An arginine on a helix of the target, ribonuclease VapC from Prosthecobacter, marks one end of the binding site. From there a leucine-rich surface runs to loops bearing an aspartate and a lysine.

Target sequence: MSILLDSSVLIAALAPDEDRHEECLALLMKGDCVICAHALLETFSTLTGGKLGMKVDADVVAQLLSLTVIPRVHLVELSAEDILKALRVARKHGVRGGAVYDYVHLVAARKAEVTELYTVNLTDFQALRRQGDPEIRRP

Starting minibinder, 67 residues: SRKRRILEKMLKEVAEEMEAVLERIREAKRKGEKPDEEDKELLDVLVKLFLEILRAMREERRRERRR

The predicted pose of the binder on its target:
């Protein structure tokens, strides 16, 4: 049984002042979780962009991801074909605008055949979930 | 500032130790061996230390920006 961590869990794991940091870090440290490769970019954007009061230098964030995340996770990459196939049915999932970024995590979860998706944004993912998607959990 | 330079040096040293530990873990796996439990524990400590140093660097950056 495998789990996917969305970007919100990854961000909280790497930001000690964030709500539920300890729980998210524990999930990451347990190892063998799956992440979508896109989550690296979302985490980079949040940690460098100042949204959490963190304006970490880009090279430091890249080092952080290389040393703390990559050794502990299985990356799922989505090809252009994977993405376009998912976008063609996005209306069926109620996806438009910024919801596509959460949807990408569900697409990755299905590709990796994980059974659980962890997110701090439970409601957002529950709204997108359909039959065949993983169970949505909060850390 | 001196505090920021100290924190940057500490971060570099922690990162170097993490790389060394990760390499030992990879080497054990390449040989078909179980990684040393002490190395796994050390890596966990180093991850937490890395994050704490990063938090301290952020606080120092905020202080520098306020005037």
């Amino acid at each position: 049984m495998s789990i996917l961590l969305d970007s919100s869990v990854l961000i909280a794991a790497l930001a000690p002042d964030e709500d539920r940091h300890e729980e998210c870090l524990a999930l990451l440290m347990k190892g063998d979780c799956v992440i979508c490769a896109h989550a690296l970019l979302e985490t980079f954007s949040t940690l460098t962009g100042g949204k959490l009061g963190m304006k970490v230098d880009a090279d430091v964030v890249a080092q952080l991801l290389s040393l703390t995340v990559i050794p502990r996770v299985h990356l799922v990459e989505l090809s252009a074909e994977d993405i376009l196939k998912a976008l063609r049915v996005a209306r069926k999932h109620g996806v438009r605008g910024g919801a596509v970024y959460d949807y990408v995590h569900l697409v990755a979860a299905r590709k990796a055949e994980v059974t659980e998706l962890y997110t701090v944004n439970l409601t957002d993912f529950q709204a997108l979930r359909r039959q065949g998607d993983p169970e949505i959990r909060r850390p | 500032s001196r505090k920021r330079r100290i924190l940057e040096k500490m971060l570099k040293e922690v990162a170097e130790e993490m790389e060394a530990v990760l390499e030992r873990i990879r080497e054990a796996k390449r040989k078909g061996e179980k990684p040393d439990e002490e190395d796994k524990e050390l890596l966990d400590v180093l991850v937490k230390l890395f994050l704490e140093i990063l938090r301290a660097m952020r606080e120092e950056r905020r202080r520098e920006r306020r005037r």

All structures here are computed, and every effect on binding is a prediction drawn from the modelled interface, not a measurement.

At the start, the binder's first helix lays A15, M18, E19 and L22 along target Q63, L67 and P71. On its second helix, D44 pairs with target R72, while V47, F50, L51 and L54 cover the hydrophobic middle and R55 and R58 pair with target D17. Each step changes the reference, meaning the best binder so far.

Step 1 makes the E19→Q/K48→Y/F50→L/R55→Y variant, which is predicted to bind less tightly than the starting design. Binder Y48 settles against target L25 and M29, and L50 still meets target L64. However, Q19 only grazes target L67, and Y55 lies on target P16 and D17 without the arginine's salt bridge. The losses may outweigh the new packing, but no single change can be blamed, and the set is dropped.

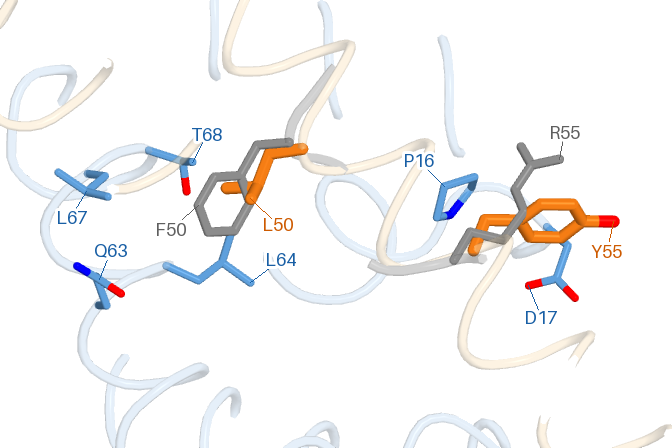
R55→Y and F50→L with target P16, D17, Q63 and L64, with old side chains in gray, new ones in orange and target residues in blue. Here and below, any dashes link polar atoms that lie close in one sampled model; the text follows the consensus of the predictions, so the two can differ.

Step 2, A15→L, is worth a look because it is expected to impair binding. Leucine touches target Q63 from the first helix just as alanine does, and binder F50 even gains a contact with target V60. The contacts do not explain the loss, although the larger side chain may fit less comfortably. Alanine stays.

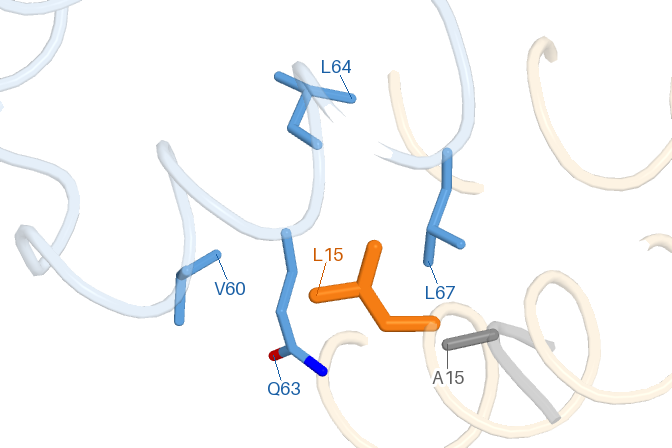
A15→L with target V60, Q63, L64 and L67.

When L22→K is introduced in step 3, the predicted complex is far weaker. Leucine on the first helix rests against target L67 and P71, whereas the lysine variant cannot be placed on the target with any certainty. The likely cause is the cost of burying a charge against nonpolar side chains, and leucine is retained.

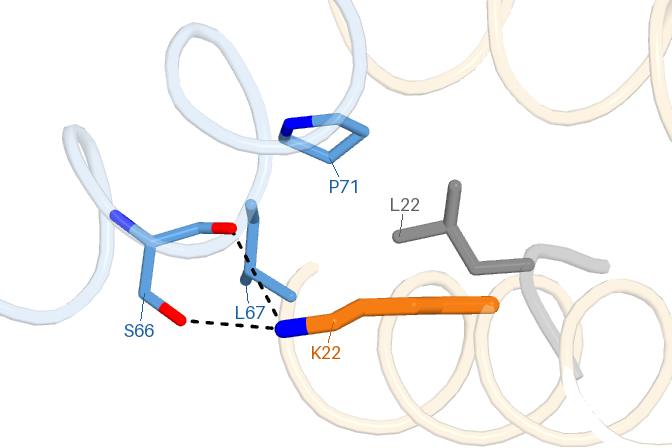
L22→K with target S66, L67 and P71.

For step 4, K48→M, the computed binding outlook is likely neutral. The lysine, on the second helix, only brushes target L25 and M29, and methionine finds no lasting contact. A more hydrophobic side chain seems to offer little at this edge, so the reference stands.

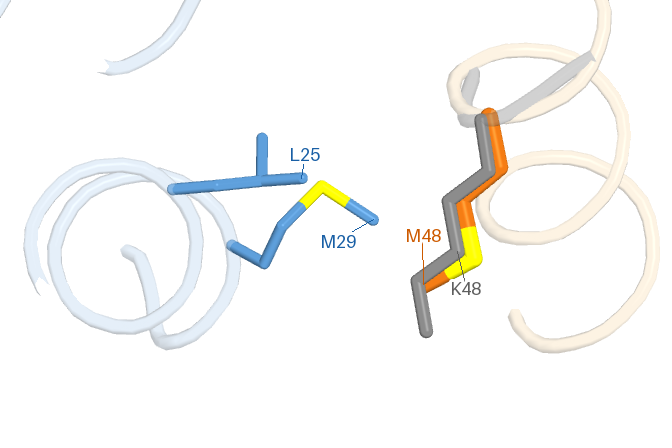
K48→M with target L25 and M29.

Step 5 brings R55→H, and its predicted affinity is classed as improved. Histidine keeps the packing against target P16 and D17 but gives up the salt bridge to D17, while binder R58 trades contact with target G53 for V56. Tyrosine also loses that bridge in step 1, though among other changes. A compact ring may suit this target loop better than a long, flexible arginine. The H55 design becomes the reference.

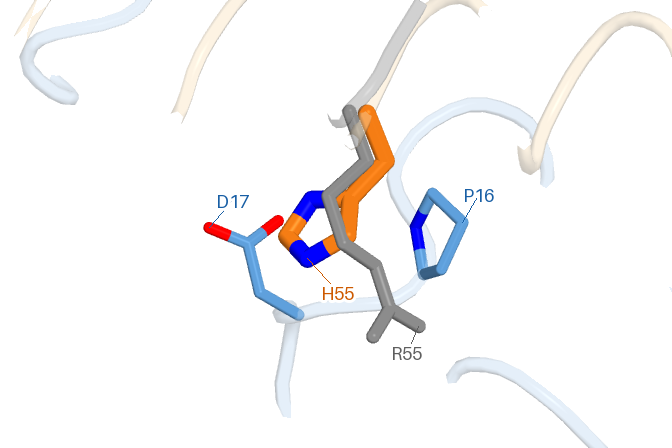
R55→H with target P16 and D17.

With L43→Y/L51→I/E59→K in step 6, modelled affinity stays about level with the reference. Binder L43 hardly reaches target R72, but tyrosine lies against P71 and R72 and hydrogen bonds to the target backbone at L67. Binder I51 keeps target L14 and exchanges L25 for P16, and K59 removes a negative charge near target D17 without making a stable contact. These plausible-looking interactions bring no net gain, and the set is not adopted.

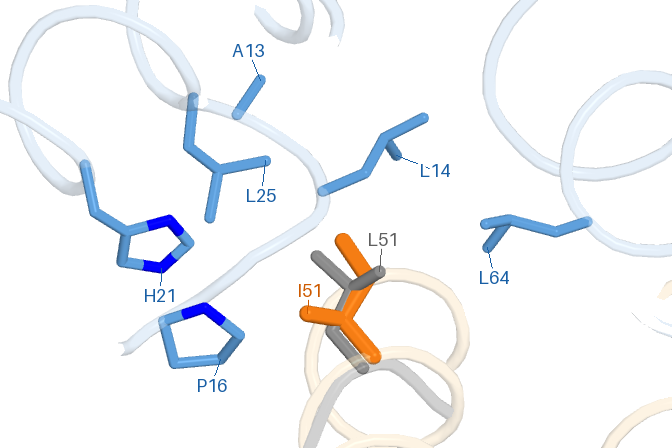
L51→I with target L14, P16 and L25.

The V45→A variant of step 7 is predicted to bind about as tightly as the reference. Neither side chain at this second-helix position holds a contact with the target, which probably explains why trimming it matters so little. Valine remains.

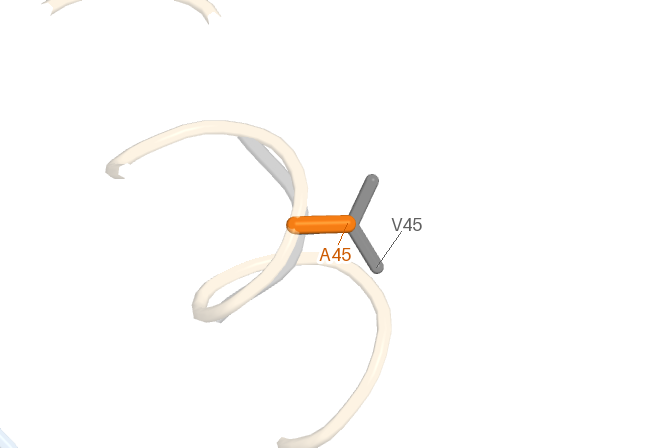
V45→A, with no target residue near enough to show.

Step 8, L43→Y/D44→N/V47→T/R62→Q, merits attention because it is expected to improve binding. Binder Y43, N44 and T47, neighbors on the second helix, all hydrogen bond to target R72, replacing the salt bridge from D44. Y43 again reaches target P71 and the L67 backbone, and T47 keeps valine's contact with target T68. Farther along, Q62 exchanges a salt bridge with target D17 for a hydrogen bond to the target backbone at G53.

Arginine can donate hydrogen bonds in several directions, so a cluster of acceptors plausibly suits it, although no change is isolated here. All four enter the reference.

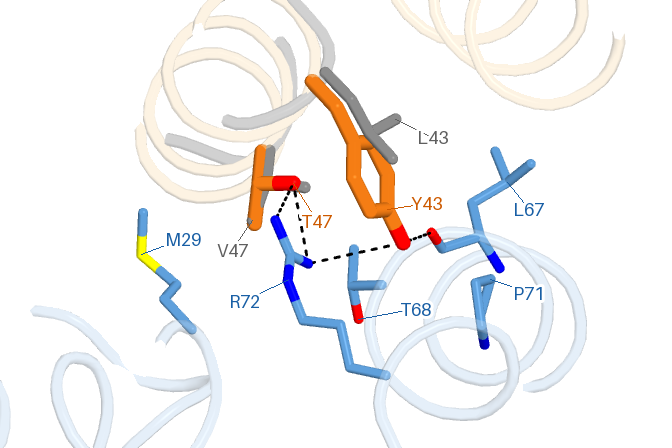
V47→T and L43→Y with target L67, T68, P71 and R72.

When step 9 introduces R61→F, the modelled complex is about as tight as before. Late in the second helix, R61 hydrogen bonds to the backbone of target K55 and pairs with target D57. Phenylalanine preserves only the packing against K55, which suggests that those polar links add little, perhaps because water competes for them. The reference keeps R61.

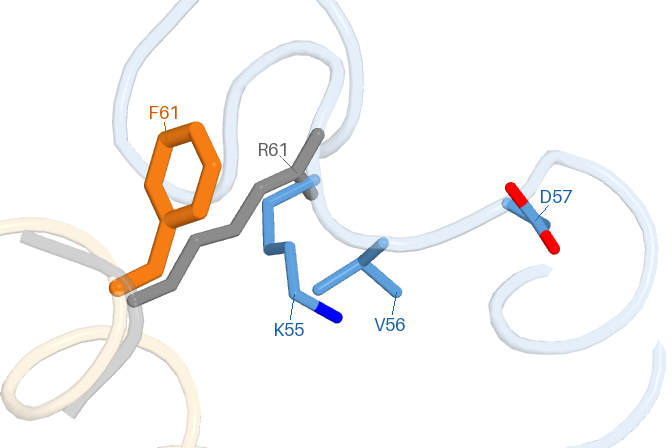
R61→F with target K55, V56 and D57.

Step 10 combines K48→I/R61→D/R65→Q, and the predicted outlook for binding is likely neutral. Binder I48 touches target M29, as the lysine now does. D61 loses the arginine's hold on target K55 and D57, while Q65 removes a positive charge near that same lysine. The effects may cancel or may each be small, and none of the changes is kept.

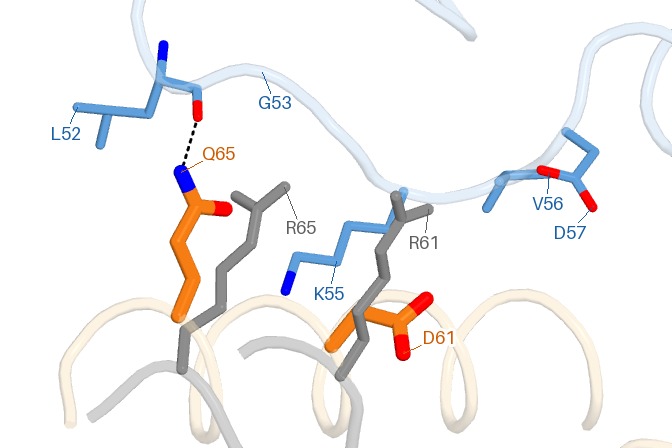
R61→D and R65→Q with target G53, K55 and D57.

For Y43→E/E52→R/R58→P/R61→A in step 11, computed affinity is compromised. Binder E43 forms a salt bridge with target R72 but lacks tyrosine's contacts with target L67 and P71. The other three positions let go of the target, including the pairing of binder R58 with target D17. Proline also lacks the backbone NH that a helix uses for hydrogen bonding. Any of these could contribute, and the reference is unchanged.

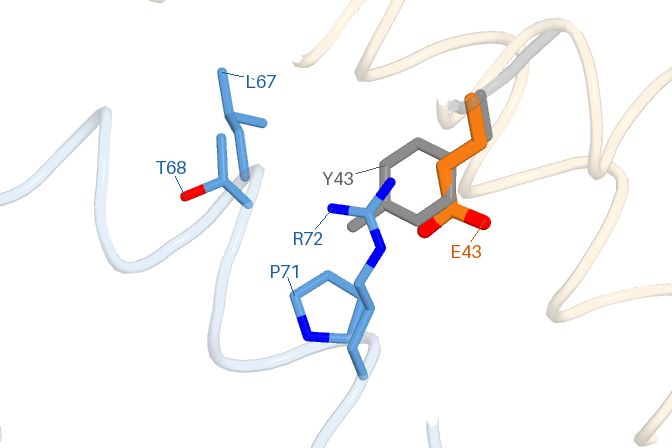
Y43→E with target L67, T68, P71 and R72.

In step 12, F50→W/Q62→K/R65→I leaves predicted affinity diminished against the reference. Binder W50 adds target L67 to phenylalanine's contacts with Q63 and L64. K62 touches target G53 but loses the backbone hydrogen bond, and I65 has no stable partner. Binder E59 also sits near target D17 again. Ring bulk, the lost bond or charge repulsion could be responsible, and the set is discarded.

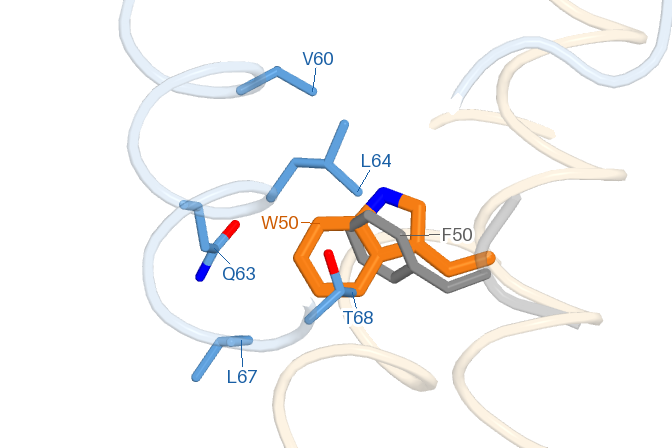
F50→W with target V60, Q63, L64 and L67.

Step 13 gives the A56→M variant, expected to bind about as tightly as the reference. Although it neighbors binder H55, this position makes no lasting target contact as either residue, so the added bulk apparently goes unused. Alanine is kept.

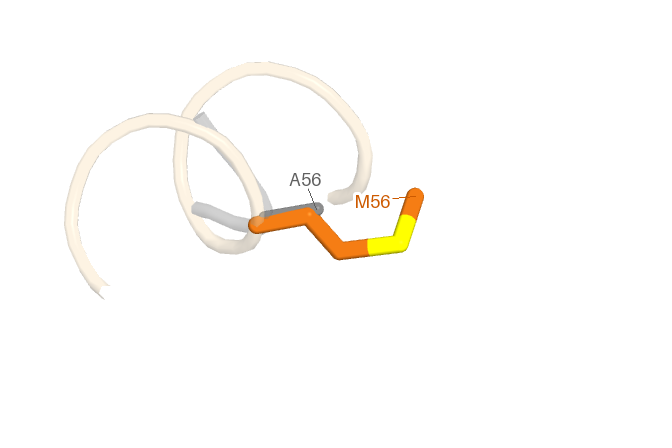
A56→M, with no target residue near enough to show.

Step 14, L51→E, is worth examining because it is predicted to impair binding severely. Binder L51 sits mid-interface against target L14 and L25. Glutamate still touches both and adds target P16, but it presumably has to shed water from its carboxylate with no positive partner to compensate. Contact alone does not make the chemistry suitable, and the change is rejected.

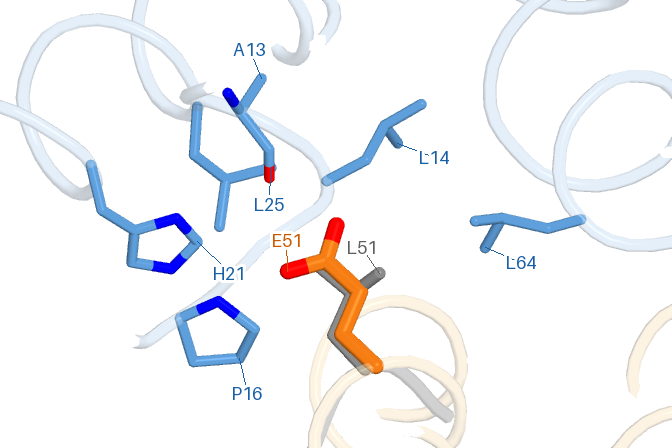
L51→E with target L14, P16, H21 and L25.

When L51→I is made alone in step 15, the computed strength of the complex is essentially no different. Isoleucine touches target L14, P16 and L25, the same residues as glutamate, but is nonpolar like the original leucine. The comparison suggests that this patch cares more about hydrophobicity than about branching. The reference stays as it is.

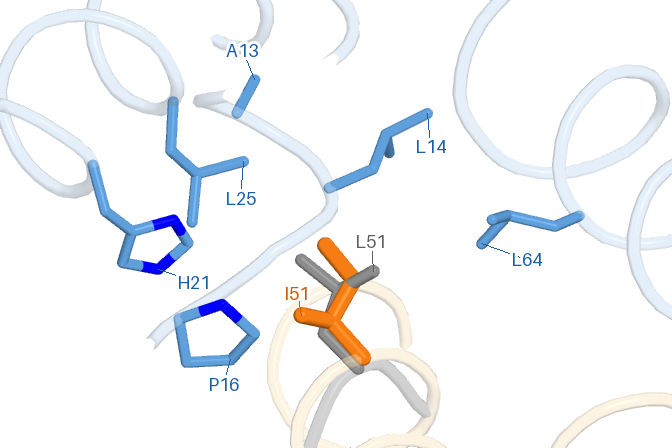
L51→I with target L14, P16, H21 and L25.

For step 16, Y43→E/N44→T/F50→L/R65→E, the predicted binding outlook is strongly negative. Binder E43 and E65 gain salt bridges to target R72 and K55, respectively. Yet the hydrogen bonds of Y43 and N44 disappear, L50 loses target Q63, and binder T47 slips off target T68. New charge pairs seem a poor substitute for the fitted cluster around R72, though the changes cannot be separated. None is carried forward.

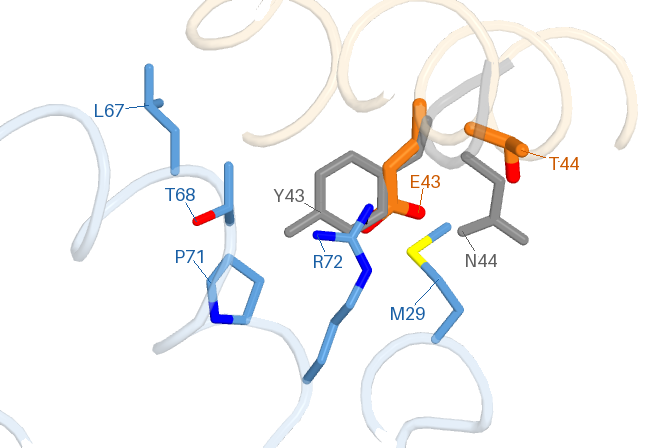
Y43→E and N44→T with target M29, L67, P71 and R72.

Step 17 takes K48→I on its own, and modelled affinity is classed as unaltered. Both residues lean on target M29, so the hydrocarbon stretch of lysine may already supply what this contact needs. Lysine stays.

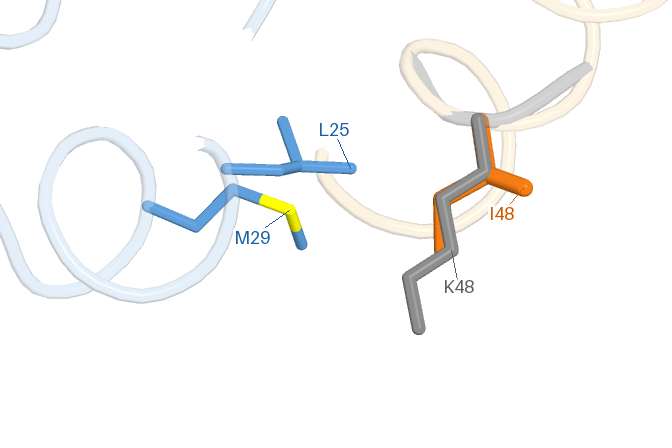
K48→I with target L25 and M29.

With K48→M in step 18, the reference's predicted affinity is retained. Unlike in step 4, methionine now rests on target M29, but so does the lysine it replaces. The position appears tolerant in both backgrounds, and the change is not taken up.

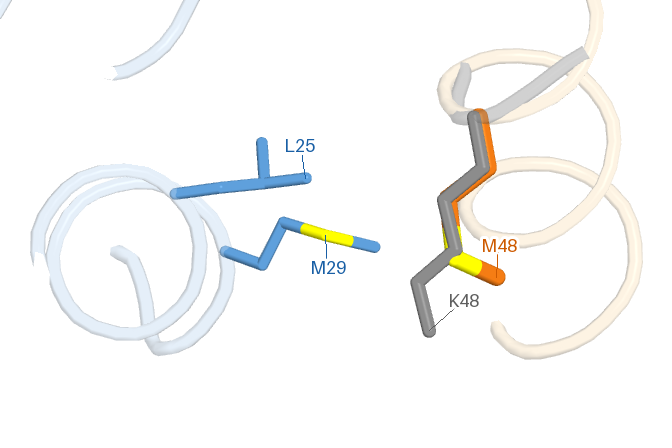
K48→M with target L25 and M29.

Step 19 makes the L51→I/E59→K/R67→Q variant, which is predicted to bind more tightly than the reference. Binder I51 keeps target L14 and shifts from L25 to P16, and K59 forms a salt bridge with target D17 where glutamate has no stable contact. The binder's terminal residue 67 has no steady partner before or after. Binder H55 gains a hydrogen bond to the target backbone at L14, while R61 and Q62 lose theirs to target K55 and G53.

The new charge pair is a tempting explanation, since L51→I alone is neutral. However, step 6 includes both L51→I and E59→K in another background, with neither the bridge nor a gain, so the credit belongs to the set. All three changes are adopted.

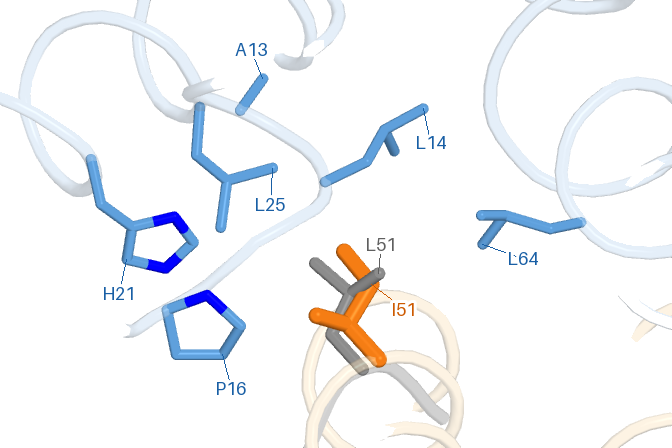
L51→I with target A13, L14, P16 and L25.

The step 19 design is the best overall. It carries L43→Y/D44→N/V47→T/L51→I/R55→H/E59→K/R62→Q/R67→Q, has a confidently modelled interface, and is predicted to bind far better than the start.

Final sequence: SRKRRILEKMLKEVAEEMEAVLERIREAKRKGEKPDEEDKELYNVLTKLFIEILHAMRKERQRERRQ

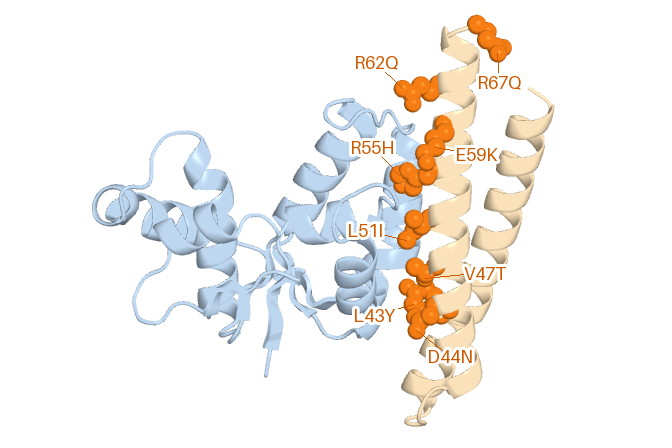
The whole final complex, with the target in pale blue, the binder in pale orange and side chains that differ from the start as orange spheres.

Against this target, the predictions favor a nonpolar middle with fitted polar contacts at either end. Binder M18 and L22 cover target L67 and P71, while F50 and L54 cover the surface around target L64. Binder position 51 needs an aliphatic side chain, leucine or isoleucine, against target L14. Around target R72, the favored arrangement is the binder's aromatic Y43 with the neutral hydrogen bonders N44 and T47. At the target loop holding P16 and D17, it is a compact histidine at binder position 55, with positive R58 and K59 reaching the aspartate.

The clearest thing to avoid is charge in the nonpolar contacts, since lysine at binder position 22 or glutamate at 51 is enough for a large predicted loss. Alanine is preferred to leucine at binder position 15. Glutamate at 43, proline at 58 and replacements for F50 appear only in losing combinations, which makes them suspect without proving them harmful individually. Binder positions 45, 48, 56 and 61 accept the single changes tried, with little predicted effect on binding.